The target is a response regulator transcription factor from Actinomycetota, possibly just one domain of the full protein. Its site is mainly a patch of helices and adjoining loops toward the C-terminus, where nonpolar side chains sit among charged ones.

Target sequence: MIEVLLVEDQAMLRESLACAINAQEDMHVAASLADATEAPERAARLGCGLVLMDVCTENGSNGIVAARRIKEADPTVRVVIMTGMPEVTFVEQAKAAGVDSFVYKNVGIDELMAVMRSTASGYQTFPQKTPDSIFSGTASLTDVEIQILRLTCEAKTRKEIAAELYMSEGTVKRRIGEILAKTGYDNILRLAVHAVAEGNIVPGLNDEA

The starting design was a 67-residue minibinder with three helices: MSRSERRRFRRKSERLAREIVAAGLSDRESFKEAKRAARRLKREFPGASRVDFMQFLRMFARILLAQ

The predicted pose of the binder on its target:
């Protein structure tokens, strides 16, 4: 029996997922939470083998930070992150935190159950790097270039970006030119507007616990 | 935030986003005004989460692109 801790702040979705999990012969929801900050202690107290957790939950909590804490406390606990926000850095952040599998919420229930079962068995499932339509140009952006784009989406000035990334304004300007060359845009602000509107960049999500 | 506070937050967010875009500013000035609006929303709704502010910025961006 796979004992599951479910973390999802939307009550209708949380109930639907709990029903789907409990319908499986080999799975059971041991508890459900709306807030990811509670997940590390609850997983330890219940002895859950698997955690299914949203990236963003109630009160703006960060599921990736919570996952790191769970894995640091007990590496045998398996963590599946799910998200409706396909921010381009989430998959890499999840991998760095020790997350075992990552899914987008738009997969079907059957696929989600299959990922949870395979993850409980020791396999890992992560999306492919190249979603066909999202940022075909951004596939070539470096981590620094993605950070510059994210800070632009947060309405930071070139001076503020330079200060935050510990580089000169001239270096930021040059990196922006490289971003524009790679993406085919001629204006960093217009690129940022498109990225935010499409949900490809989610400003201000990289909080530390 | 309560469910009713979250509805008020979303309504005010939409109104502010539409006002900013209607002003006809450059993209840079529009982002500056969106940042100011986010600060106002934080003061008015201290229980609002980062997800709420991210939703505001996304709504603003979509309205801006619809021009």
């Amino acid at each position: 029996m796979i004992e599951v801790l479910l973390v999802e702040d939307q009550a209708m979705l949380r109930e639907s997922l709990a029903c789907a999990i409990n319908a499986q012969e080999d799975m059971h929801v041991a508890a459900s939470l709306a807030d990811a900050t509670e997940a590390p202690e609850r997983a330890a107290r219940l002895g859950c083998g698997l955690v299914l957790m949203d990236v963003c939950t109630e009160n703006g909590s960060n599921g990736i930070v919570a996952a790191r804490r769970i894995k640091e406390a007990d590496p045998t606990v398996r963590v599946v992150i799910m998200t409706g926000m396909p921010e381009v850095t989430f998959v890499e952040q999840a991998k760095a935190a020790g997350v075992d599998s990552f899914v987008y919420k738009n997969v079907g229930i059957d696929e989600l159950m299959a990922v949870m079962r395979s993850t409980a068995s020791g396999y890992q499932t992560f999306p492919q790097k190249t979603p066909d339509s999202i940022f075909s140009g951004t596939a070539s952006l470096t981590d620094v270039e993605i950070q510059i784009l994210r800070l632009t989406c947060e309405a930071k000035t070139r001076k503020e970006i330079a200060a935050e990334l510990y580089m000169s304004e001239g270096t930021v300007k040059r990196r922006i030119g490289e971003i524009l060359a790679k993406t085919g845009y001629d204006n960093i602000l217009r690129l940022a507007v498109h990225a935010v509107a499409e949900g490809n960049i989610v400003p201000g999500l990289n909080d530390e616990a | 935030m309560s469910r009713s506070e979250r509805r008020r937050f979303r309504r005010k967010s939409e109104r502010l986003a539409r006002e900013i875009v209607a002003a006809g500013l450059s993209d840079r000035e529009s982002f500056k005004e969106a940042k100011r609006a986010a600060r106002r929303l934080k003061r008015e709704f201290p229980g609002a989460s980062r997800v709420d502010f991210m939703q505001f910025l996304r709504m603003f961006a979509r309205i801006l692109l619809a021009q």

All structures and effects on binding described here were computed, and none was measured in an experiment.

At the start, binder helix 2 laid F31 against target A155, L189, A192 and V193, with D27, R28 and K35 making contacts on either side. Binder helix 3 covered the stretch from target V193 to D207. Each step made one change to the running best, and a change was carried forward only if it ranked higher.

The first step was A23K, in helix 1. Taken alone, this variant was predicted to bind about as tightly as the starting design. Neither alanine nor lysine kept up any contact with the target, so the added charge probably had nothing to act on. A23 stayed.

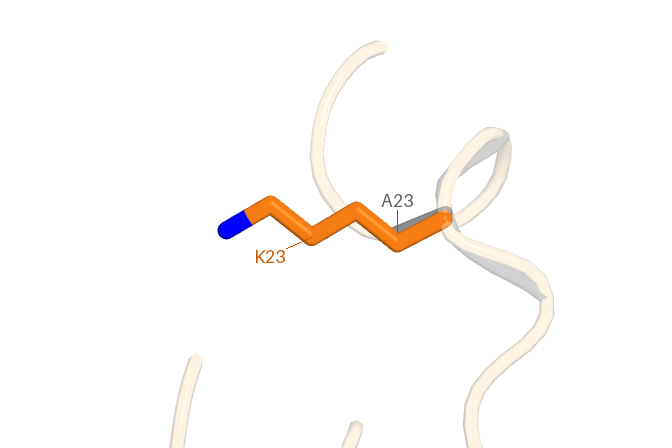
A23K, with the old side chain in gray and the new one in orange; target residues, blue in these close-ups, are too distant to appear here. Each close-up shows one of several predicted models, with close polar atoms joined by dashes; some don't hold up in repeat predictions, and the text doesn't count them.

What L57A produced, in helix 3, was essentially unaltered predicted binding. Leucine had rested against target P203, and alanine still reached it in a shifted pose, while binder V51 picked up target M85. That adjustment may have made up for the smaller side chain. L57 was retained.

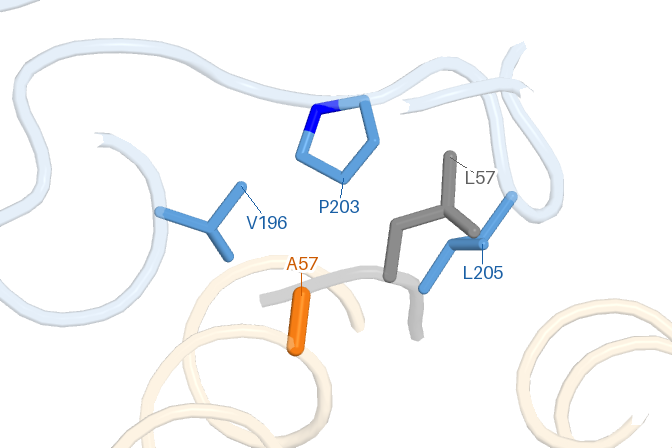
L57A beside target V196, P203 and L205.

For V51L, also in helix 3, the modeled outcome was a binder likely on par with the running best. Valine had only grazed target C56 and G60, whereas leucine lay against target M85. Leucine and methionine are a reasonable nonpolar match, but the contact brought no clear advantage, and the change was left out.

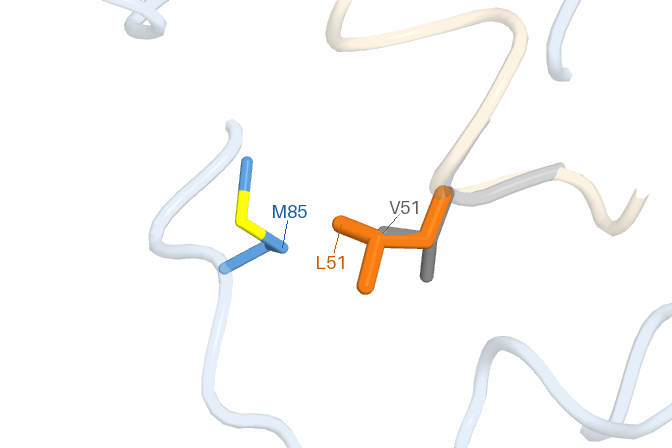
V51L with target M85.

With K35L, in helix 2, predicted engagement of the target intensified greatly. Lysine had leaned on target A155, and leucine settled against target E154 instead. The binder shifted, so that its K32 took over the contact with A155 and its F31 reached target V196. A plausible reading is that this spot suits a nonpolar side chain, which can sit close to the target without the cost of stripping water from a charge. The K35L variant became the running best.

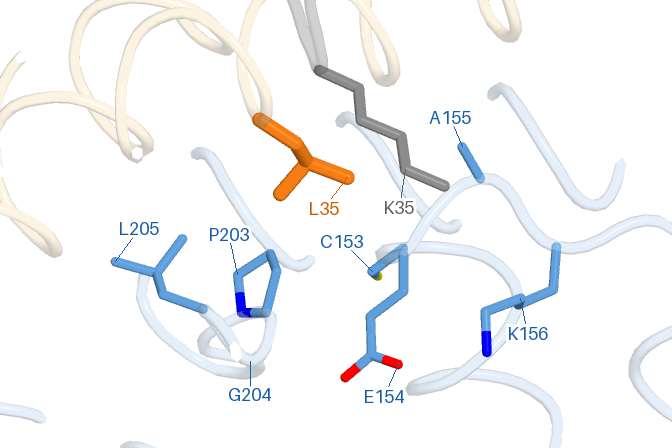
K35L between target residues C153 to K156 and P203 to L205.

Taken alone, R28Y in helix 2 was expected to bind less tightly than the running best. Arginine had touched target L189 and donated a hydrogen bond to the backbone of target K156. Tyrosine kept L189 and added target A155, but lost the hydrogen bond. The pose also moved, trading several contacts and separating binder K32 from A155. The ring apparently could not replace arginine's long polar reach, and R28 stayed.

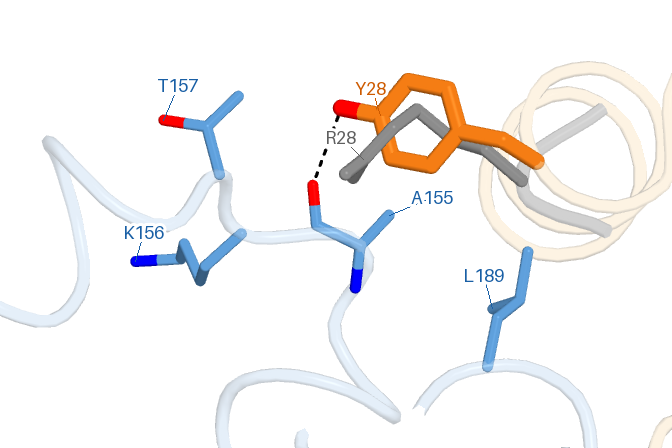
R28Y near target A155, K156, T157 and L189.

The neighboring change D27I produced tighter predicted binding. Aspartate had formed a salt bridge with target R190, while isoleucine lay against target L189 and V193. Binder R28 also gained contacts with target A155 and T157, and binder R39 with target A209. Exposed salt bridges are often worth little because water competes for both partners, so covering nonpolar surface was probably the better trade. D27I was carried forward with K35L.

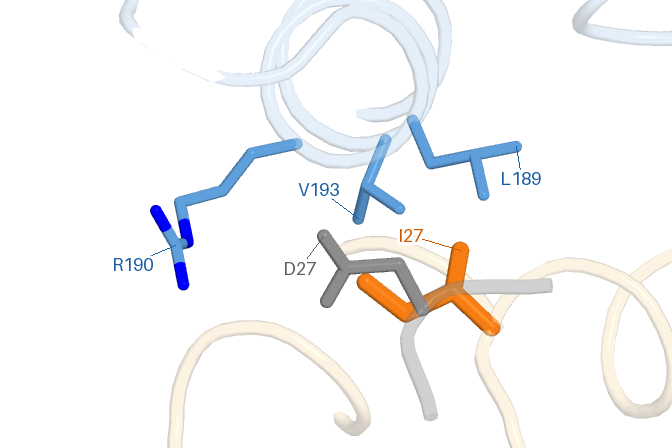
D27I facing target L189, R190 and V193.

For L35F, the computed verdict was a far looser binder than the running best. Phenylalanine kept leucine's contact with target E154 and added target P203 and L205, but the binder moved and its R39 lost target A209. The rigid ring may have been too bulky to fit without disturbing the rest of the interface. A side chain can touch more residues and still fit less well. L35 was kept.

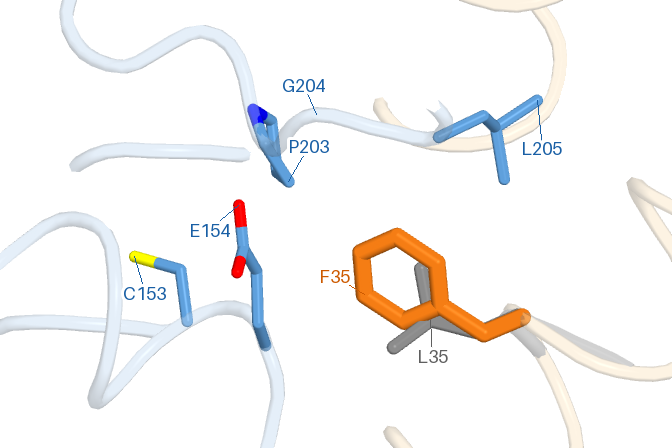
L35F among target C153, E154, P203, G204 and L205.

Modeled engagement persisted about unchanged with R43W, farther along helix 2. Neither side chain had a lasting contact with the target, so the large aromatic surface presumably went unused. The contact between binder R39 and target A209 vanished here too, at no evident cost, which suggests it was not what mattered in L35F. R43 remained.

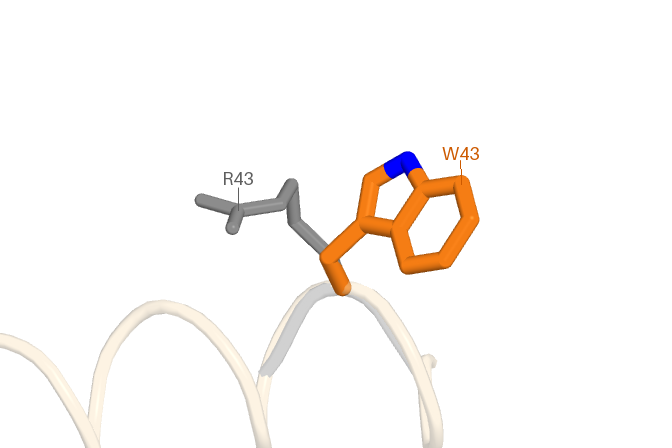
R43W, with no target residue near enough to show.

On its own, R58Y in helix 3 was predicted to bind less tightly than the running best. Arginine had hydrogen-bonded to the backbone of target A197 and rested on target G199. Tyrosine lay against target A197 and E198 in an altered pose, without that bond. Backbone carbonyls at the end of a helix are good partners for arginine, which may explain why ring packing was a poor substitute. The change was dropped.

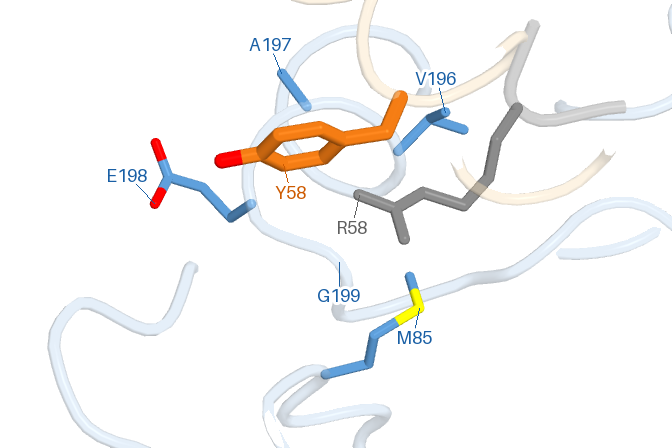
R58Y beside target M85 and V196 to G199.

What Q55W gave, in the same helix, was much the same predicted binding. Glutamine had no stable partner on the target, and tryptophan found none despite its size. Binder R39 again let go of target A209, and the running best stood.

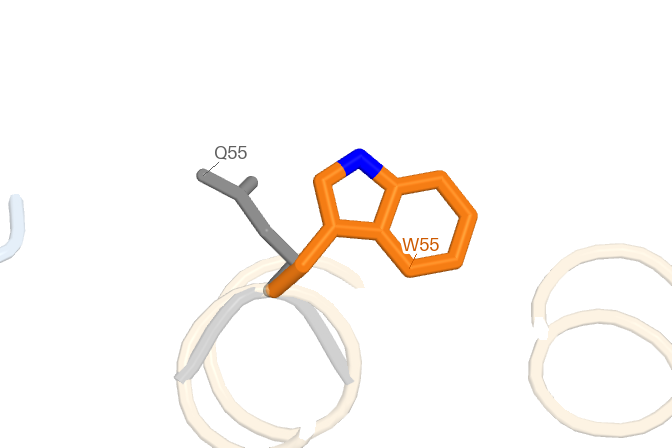
Q55W, with no target residue within drawing range.

For F31L, in helix 2, the prediction was a tighter binder than the running best. Phenylalanine had touched target C153, A155, A192, V193 and V196, of which leucine kept only V193. Binder L35 gained target P203, and target L205 exchanged binder A38 and F53 for R50, while binder R39 lost target A209. The contacts do not readily explain the gain, though a smaller side chain may have let the helices seat more comfortably. F31L joined K35L and D27I in the running best.

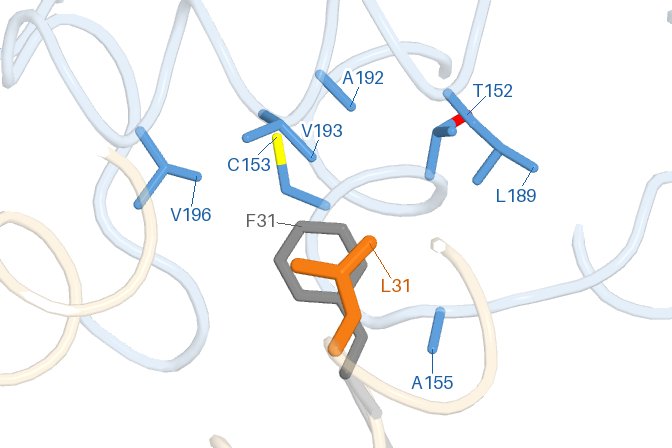
F31L amid target T152, C153, A155, L189, A192, V193 and V196.

With R3T, in helix 1, computed engagement held about level. Threonine gave up arginine's salt bridge to target E58 and made no steady contact of its own, and binder R58 lost its packing against target A197. The salt bridge therefore seemed to contribute little, but with nothing gained, R3 stayed.

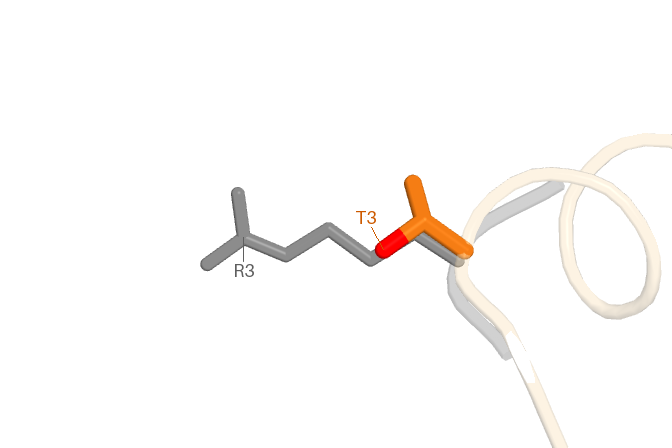
R3T, shown without target residues because none is close enough.

Taken alone, the L35M variant was expected to bind about as tightly as the running best. Methionine touched target E154 and P203, just as leucine had. The pose shifted and contacts were traded, with binder L31 gaining target A155 and binder R28 losing target A155 and T157, among others. Methionine is nonpolar, flexible and close to leucine in size, which could be why it was tolerated where phenylalanine was not. L35 was retained.

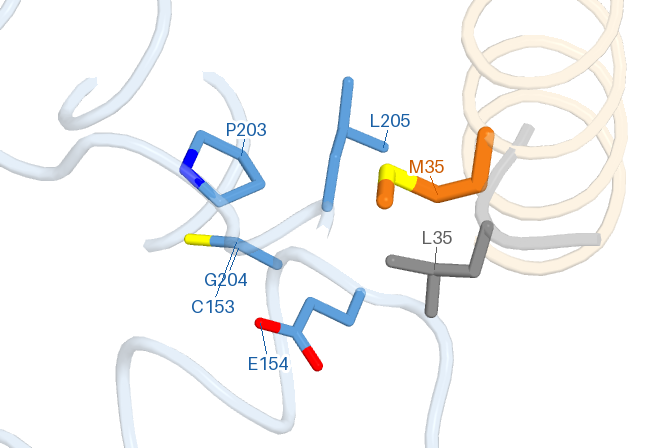
L35M next to target C153, E154, P203, G204 and L205.

Q55L left predicted binding essentially unaltered. In this background glutamine just brushed target M85, and leucine held no steady contact. Elsewhere, binder K42 formed a salt bridge with target D207, and binder A38 and F53 replaced R50 against target L205. These rearrangements brought no net benefit, and the change was not kept.

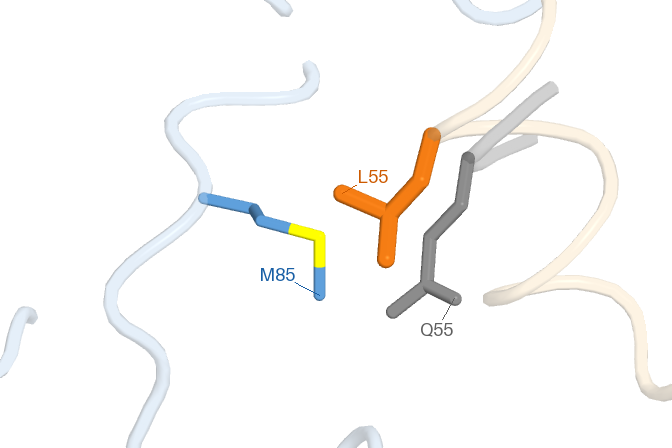
Q55L near target M85.

For R50Y, at the beginning of helix 3, the modeled binder was likely on par with the running best. Arginine had lain against target L205 and hydrogen-bonded to the backbone of target D207. Tyrosine lost the bond but kept L205 and reached target C56 and N62, so the new packing may have offset the loss. R50 stayed.

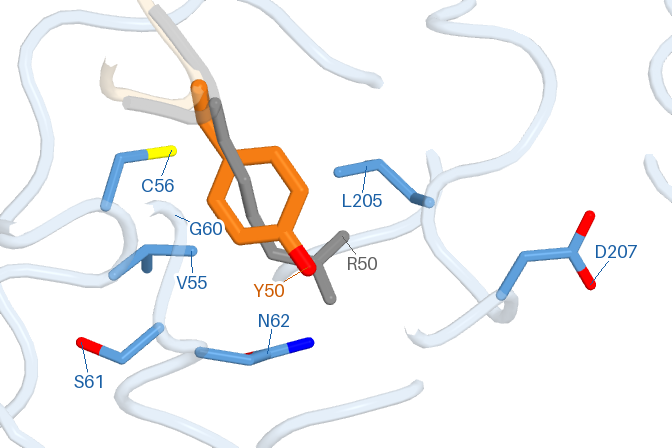
R50Y with surrounding target residues, including C56, N62, L205 and D207.

Predicted engagement stayed much the same with F53E, in helix 3. Phenylalanine had touched target G204, whereas glutamate had no lasting partner, and binder R58 no longer packed against target A197. That a charge could replace the ring so quietly suggests the G204 contact was peripheral. The running best was unchanged.

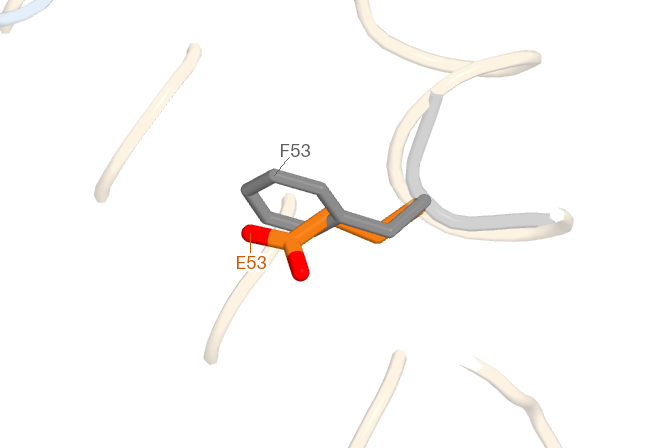
F53E, with no target residue close enough to be included.

On its own, L65Y, near the end of helix 3, was predicted to bind far less tightly than the running best. Tyrosine preserved leucine's contacts with target V193 and H194 and added hydrogen bonds to target Y185 and H194. However, the binder shifted, its L31 came off target V193, and its A38 replaced R50 at target L205. Making room for the longer ring probably cost more than the hydrogen bonds returned. L65 was kept.

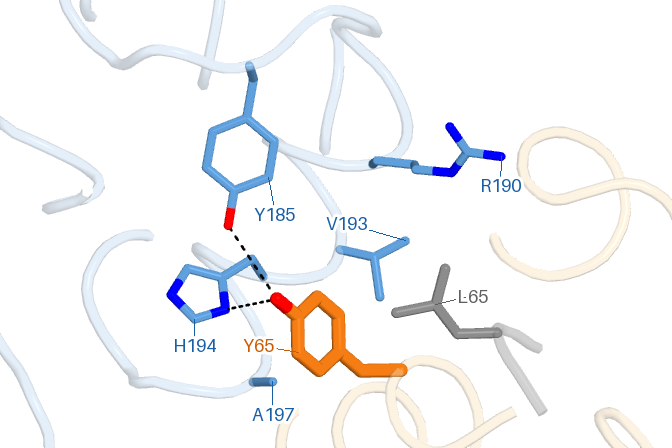
L65Y against target Y185, R190, V193, H194 and A197.

The best design overall carried D27I, F31L and K35L, and its predicted binding was far better than that of the start.

Final sequence: MSRSERRRFRRKSERLAREIVAAGLSIRESLKEALRAARRLKREFPGASRVDFMQFLRMFARILLAQ

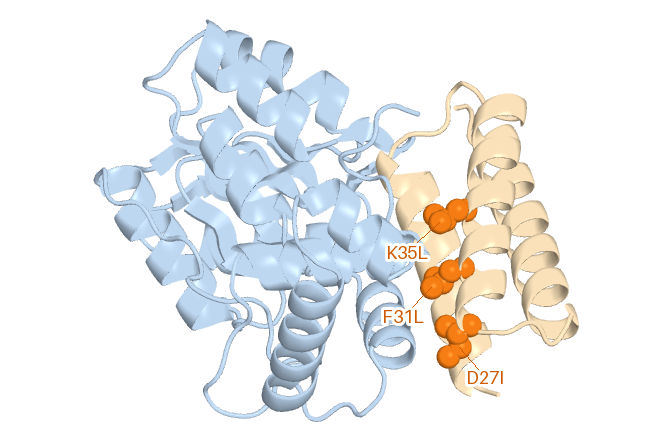
The whole final complex, with the target in pale blue, the binder in pale orange and the side chains changed by D27I, F31L and K35L as orange spheres.

For this target, the predictions favor medium-sized aliphatic side chains along binder helix 2: isoleucine at 27 by target L189, leucine at 31 on target V193, and leucine or methionine at 35 against target E154 and P203. Helix 3 completes the modeled nonpolar face, with L65 on target V193 and H194, supported by binder M54, A61 and L64, which were never varied. The predictions also favor arginine at binder positions 28 and 58, where it can hydrogen-bond to the target backbone at K156 and A197.

They disfavor the starting charges at binder positions 27 and 35, phenylalanine at 31 or 35, and tyrosine at 28, 58 or 65, even where the ring adds contacts. Binder positions 3, 23, 43, 50, 51, 53, 55 and 57 tolerated the changes tried without a predicted gain. What the modeled site appears to want is a snug aliphatic face around target L189, V193 and P203, bordered by arginines that reach its backbone.